# Designing a nanobody against an SMI1/KNR4 family protein

The target is an SMI1/KNR4 family protein from Euryarchaeota: MRRNPGNAIANARLELQDVIEEILRKHRIDPGDHNYDMRLRMPTYLDPFTGRIDSYESAGQNGDPILFVKKMGGKFIRMGQYYEMNGDHTSDPVIAMDAGSSYWVPVRIDRAVGDIFCYYNENGRRVMYPDKIEEFMSIQRMFAQKIREQGWLDSGIKLKRK

The starting nanobody, numbered sequentially along its chain: QVQLVESGGGVVQPGRSLRLSCAASGSISSVFLMGWYRQAPGKQRELVASINVYNGRTNYADSVKGRFTISRDNSKNTMYLQMNSLKPEDTAVYYCYAAKIISPRAEDVEVYVYWGQGTQVTVSS

Predicted structure:
Amino acid sequence: MRRNPGNAIANARLELQDVIEEILRKHRIDPGDHNYDMRLRMPTYLDPFTGRIDSYESAGQNGDPILFVKKMGGKFIRMGQYYEMNGDHTSDPVIAMDAGSSYWVPVRIDRAVGDIFCYYNENGRRVMYPDKIEEFMSIQRMFAQKIREQGWLDSGIKLKRK
Amino acid sequence: QVQLVESGGGVVQPGRSLRLSCAASGSISSVFLMGWYRQAPGKQRELVASINVYNGRTNYADSVKGRFTISRDNSKNTMYLQMNSLKPEDTAVYYCYAAKIISPRAEDVEVYVYWGQGTQVTVSS
């Protein structure tokens, strides 16, 4: 299978980048913007006679994740899914990338079974961990597939704030 | 753009079972919810059951809980309603529906609902 050295990662689009950019654009968010905070839910209740999707109330019956995508400082992008009963801190995984260019670069993954740090700094240089990059690539591919299968691309709707 | 075809209705005695089917075709990739409603002569339409396409979560009217089961076969894009312990009060035309998101923005969320043509269920002693 294809090798993925640190320089090659900078020149290849991640599958997760593709699906998240498509979702952002469907919600009229330019992926190149410096800052955004997109939070989506799935519709869980519908009155088919009026077409009205009822409020956030059915999310309290649980199990439906909230998808978040947050970019700060033109560069730092984080994403994941969380559940109401777990609060915002229990997302698994939370994937972080450098989105400062047209090709997003792996940074880290926070997860319950152990965090992945894709690089360390040495003498002012970013030095990539090849085995952590390979692990990152596997996880981001699986997360991208999960997002597609869960229907976020076609049916995700913005989370209303109280 | 979404076509729904119901089948499985009929005439049965009280206490018996029927299984309704609803086959969906067309532009179904953004359908997020499918379900059944029913209407008996002289009565208001009643939501019976629904199933979420992505996570399988179900909802039921109180009048059918424990007796009816909604399920879905993803490979065939077909939804089923297993109706057990049928009562005369269950007599109605049963319609399937499918709902899809047209505009996913929170302020302007628009949903389109497609309806089947209905199948008659008659429970008579």

Every structure and binding outcome here comes from a computed prediction, not a measurement.

## CDR1 and CDR2 beside target M42, P43 and S155

Round 1. What does F32->Y do in the binder's CDR1?

Result: The nanobody is predicted to bind more weakly than the starting design. F32 rests on target P43, while tyrosine also reaches M42 and S155 and hydrogen-bonds to the P43 backbone. Despite new backbone bonds from CDR3, binder Y54 loses its hold on M42 and S155, suggesting that the two tyrosines compete. F32 stays.

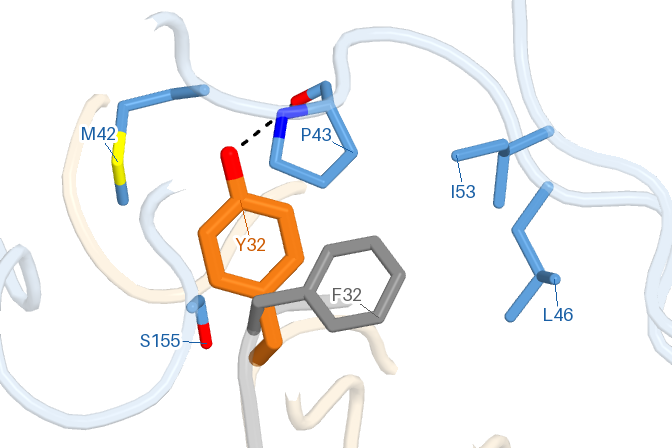
F32->Y near target M42, P43 and S155, with the old side chain gray, the new one orange and target residues blue. Dashes in these pictures mark polar contacts in a single prediction; a bond that most other predictions lack is treated as absent in the text.

Round 2. What happens when Y54->F removes a hydroxyl from CDR2?

Result: The modelled interface deteriorates, so Y54 is kept. Tyrosine lies against target M42, Q150, G151 and S155 and hydrogen-bonds to S155. Phenylalanine cannot make that bond, a plausible cause, though the mutant has no reliable pose to confirm it.

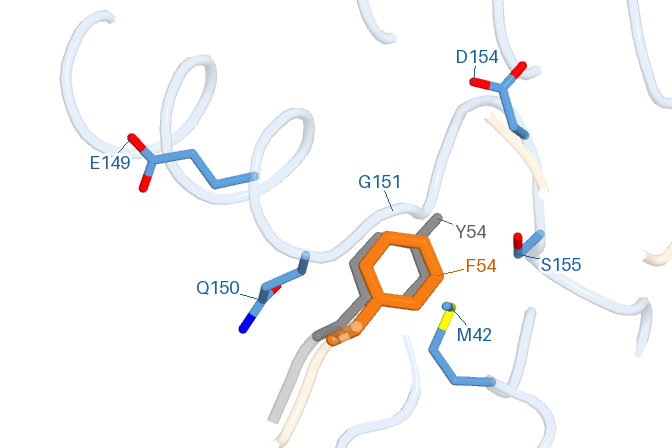
Y54->F with target M42, Q150, G151 and S155.

Round 3. How does a flexible, positive side chain fare there, with Y54->R?

Result: This is a predicted loss and is discarded. Of tyrosine's partners, arginine keeps only target M42. Other binder residues gain contacts at target T44 and Y45 but let go of H27, D154 and S155, so the ring may help set the whole binder's position.

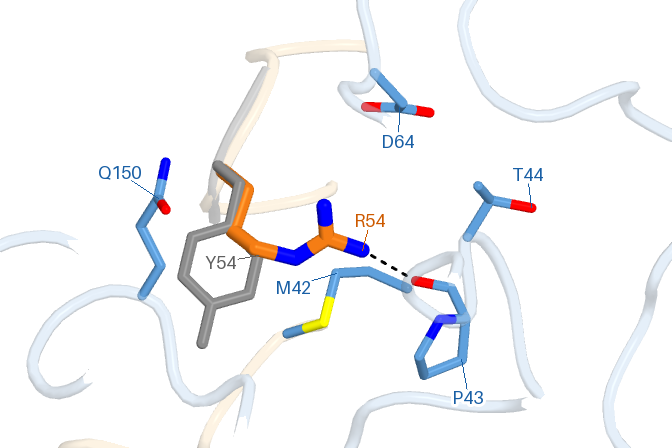
Y54->R near target M42, P43 and T44, with the old binder laid onto the new pose.

Round 4. What about a larger ring, with Y54->W?

Result: Predicted binding is far weaker, and the mutation is dropped. Tryptophan may be too bulky for the site by target M42 and G151, and it lacks the hydroxyl that bonds to S155. The binder's placement is too uncertain to check either idea.

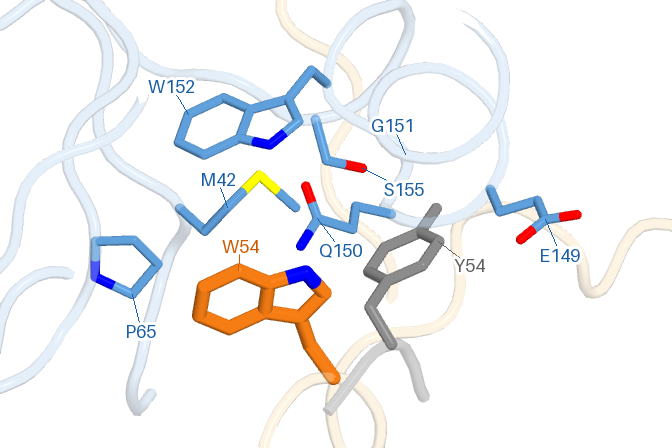
Y54->W among target M42, Q150, G151, W152 and S155.

Round 5. And a smaller, polar ring, with Y54->H?

Result: The prediction is about the same, so the starting nanobody remains the best design so far. Histidine still touches target M42, Q150 and G151 and hydrogen-bonds to S155, although it and binder I101 no longer pack against S155. A modest ring able to make that bond appears sufficient.

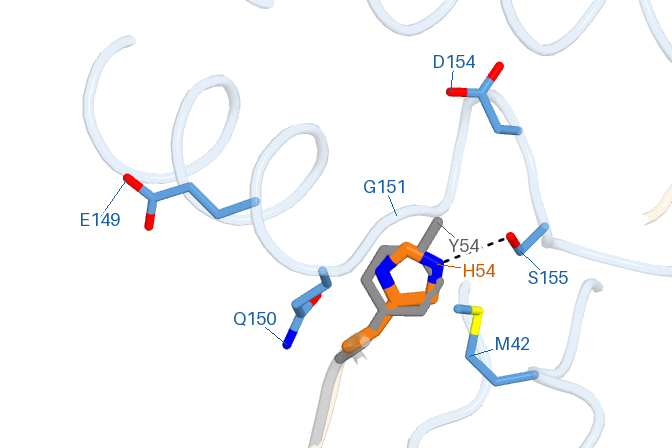
Y54->H with target M42, Q150, G151 and S155.

Round 6. Back in CDR1, what does F32->Q do?

Result: A large predicted loss follows, and F32 is retained. A flexible amide is probably a poor substitute for a flat, nonpolar ring against target P43, but no dependable pose emerges to show what glutamine does.

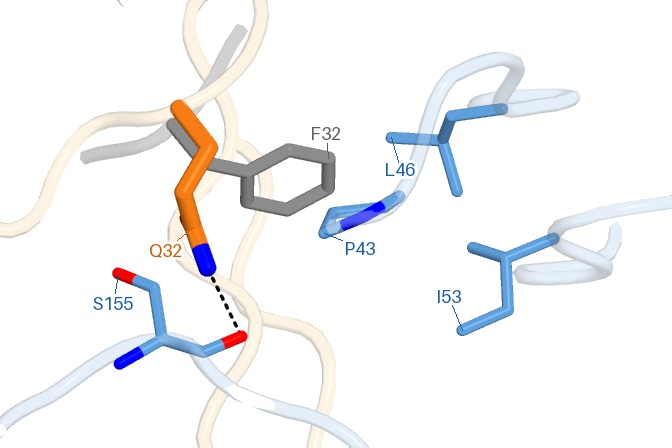
F32->Q beside target P43, L46, I53 and S155.

## CDR3 beside target H27, R28 and I157

Round 7. What comes of removing a proline with P104->A?

Result: Predicted binding barely changes, and P104 stays. Proline touches target H27, whereas alanine touches I157. Neither the rigid ring nor its particular contact seems essential.

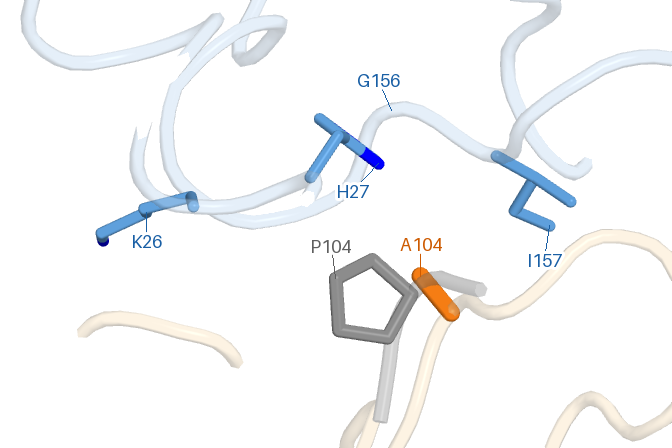
P104->A near target H27 and I157.

Round 8. How does the neighbouring mutation R105->Y fare?

Result: The nanobody is predicted to bind more tightly and becomes the best design so far. Binder R105 holds its positive charge close to that of target R28. Tyrosine instead lies against H27 and R28 and hydrogen-bonds to R28, probably turning repulsion into a favorable fit. Nearby, binder I101 gains target I157 and the E107 backbone bonds to target K160, while A106 leaves target K158.

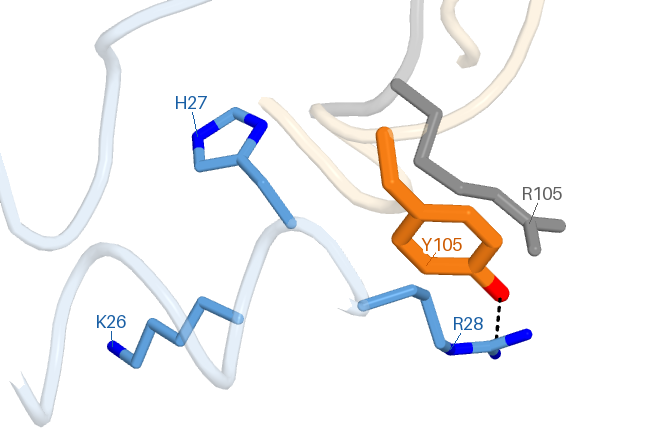
R105->Y with target K26, H27 and R28.

Round 9. With Y105 in place, what does V109->P do?

Result: The modelled interface improves, and P109 is carried forward. Valine here touches target I53 and I157, and proline only I157, so contacts do not explain the gain. Proline restricts the backbone and may steady CDR3 in a suitable shape.

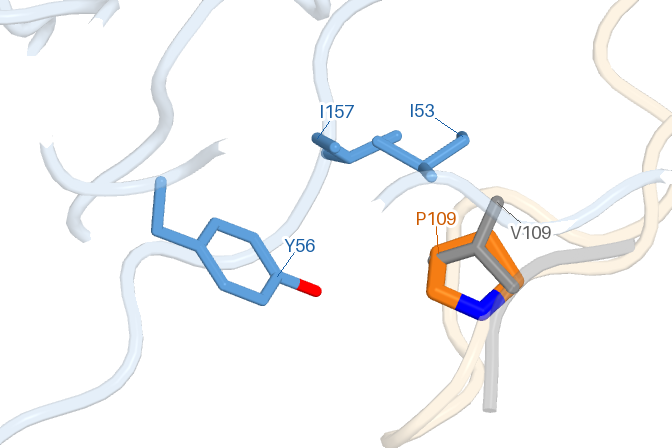
V109->P beside target I53, Y56 and I157.

## CDR1 along target P43 to L46

Round 10. What follows when L33->Q makes this position polar?

Result: The prediction is essentially level, so L33 is kept. Like leucine, glutamine rests on target L46. It adds a hydrogen bond to that residue's backbone, and binder A99 also meets L46. The cost of stripping water from the amide may cancel these additions.

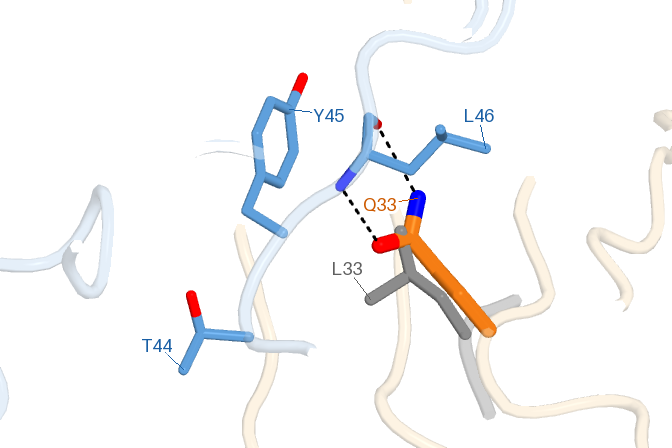
L33->Q alongside target T44, Y45 and L46.

Round 11. How does a short amide fare next door, with F32->N?

Result: The modelled interface deteriorates sharply, and the mutation is rejected. In the best design so far, F32 covers target P43 and L46. Asparagine leaves both and hydrogen-bonds to target S155 and the D154 backbone, while binder Y54 loses its M42 contact and S155 bond. The new bonds apparently cannot repay the lost nonpolar packing and the disturbance to Y54.

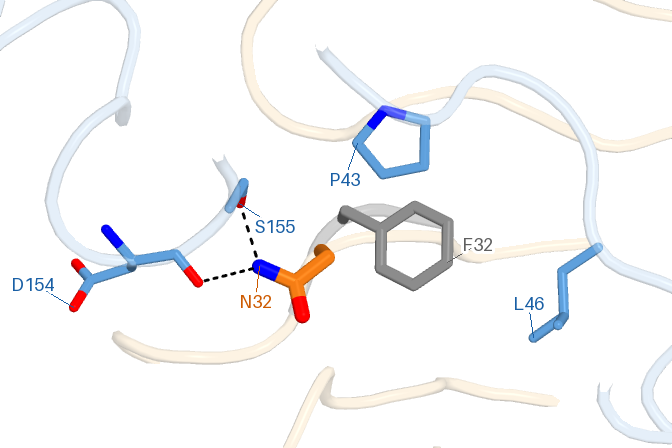
F32->N with target P43, L46, D154 and S155.

## CDR3 across target K158, R28 and I53

Round 12. What does shortening an acidic side chain with E107->D do?

Result: There is no clear predicted change, and E107 stays. Either residue forms a salt bridge with target K158 and bonds through its own backbone to K160, so side-chain length seems to matter little.

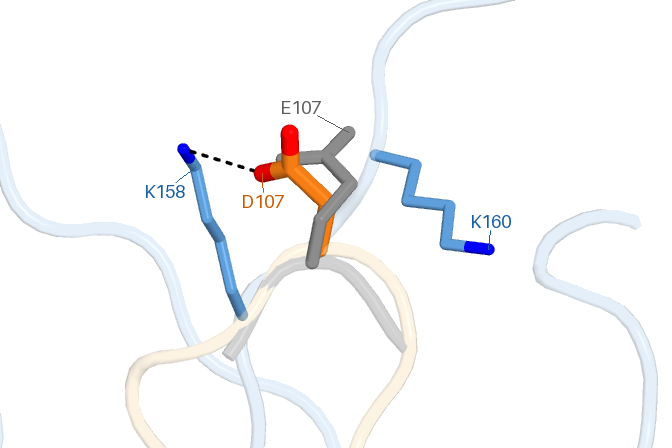
E107->D with target K158 and K160.

Round 13. What happens when Y105->D introduces a negative charge?

Result: The binder is predicted to bind more weakly, so Y105 remains. Aspartate still touches target H27 and R28, and forms a salt bridge with R28 where tyrosine makes a hydrogen bond. The broad aromatic face is probably worth more here than charge pairing.

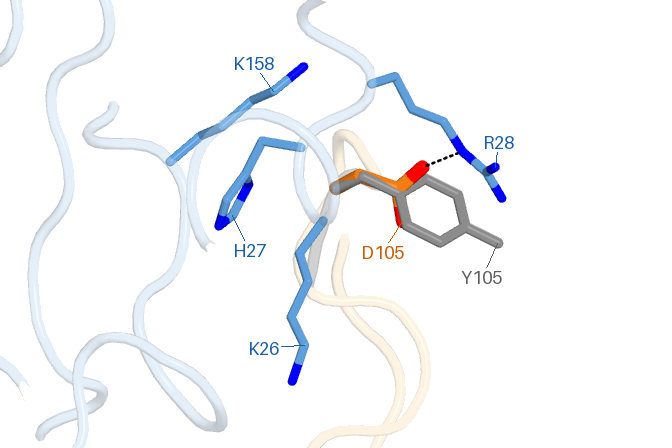
Y105->D near target H27, R28 and K158.

Round 14. What about Y105->R, the original residue, now that P109 is present?

Result: The reversal is a predicted loss and is not kept. Arginine touches target H27 and R28 but trades the hydrogen bond for like charges close together. Binder P104 regains H27, while E107 loses its salt bridge to target K158. This fits the repulsion inferred in round 8.

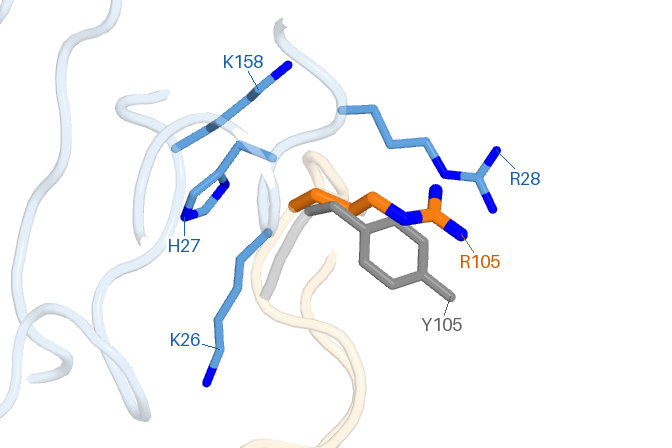
Y105->R near target H27, R28 and K158.

Round 15. What does swapping a methyl for a hydroxyl with V111->T do?

Result: It brings a predicted gain and is kept. Threonine preserves valine's branched shape and its packing on target L46 and I53, and adds a hydrogen bond to the G51 backbone. Binder L33, N52 and A99 also gain contacts along target T44 to L46. The benefit likely comes from adding a bond without giving up packing.

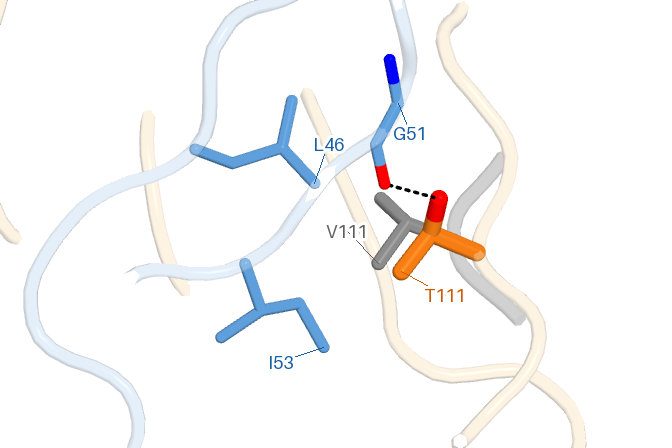
V111->T with target L46, G51 and I53.

## The whole interface

The best design overall carries R105->Y/V109->P/V111->T: QVQLVESGGGVVQPGRSLRLSCAASGSISSVFLMGWYRQAPGKQRELVASINVYNGRTNYADSVKGRFTISRDNSKNTMYLQMNSLKPEDTAVYYCYAAKIISPYAEDPETYVYWGQGTQVTVSS

Its interface is modelled with confidence, and it is predicted to bind far more tightly than the starting nanobody.

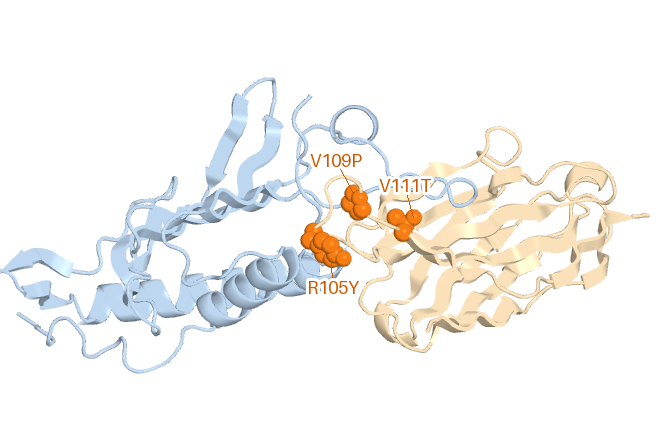
The final complex, with the target pale blue, the binder pale orange and the side chains of R105->Y/V109->P/V111->T as orange spheres.

What does this target want from a binder?

The predictions favor a nonpolar ring at binder position 32, against target P43 and L46, and tyrosine or histidine at 54, hydrogen-bonded to target S155. In CDR3 they favor tyrosine at 105 against target H27 and R28, proline at 109 beside I157, and threonine at 111, which packs while bonding to G51. Binder framework residues Y37, R45, L47 and W115 together cover target P48 and F49, though no round tests them. Positions 33, 104 and 107 each tolerate the one alternative tried.

The predictions disfavor arginine or aspartate at 105, phenylalanine, arginine or tryptophan at 54, and tyrosine or especially an amide at 32. An extra hydrogen bond or salt bridge does not guarantee a predicted gain, and looks most promising where the existing packing survives.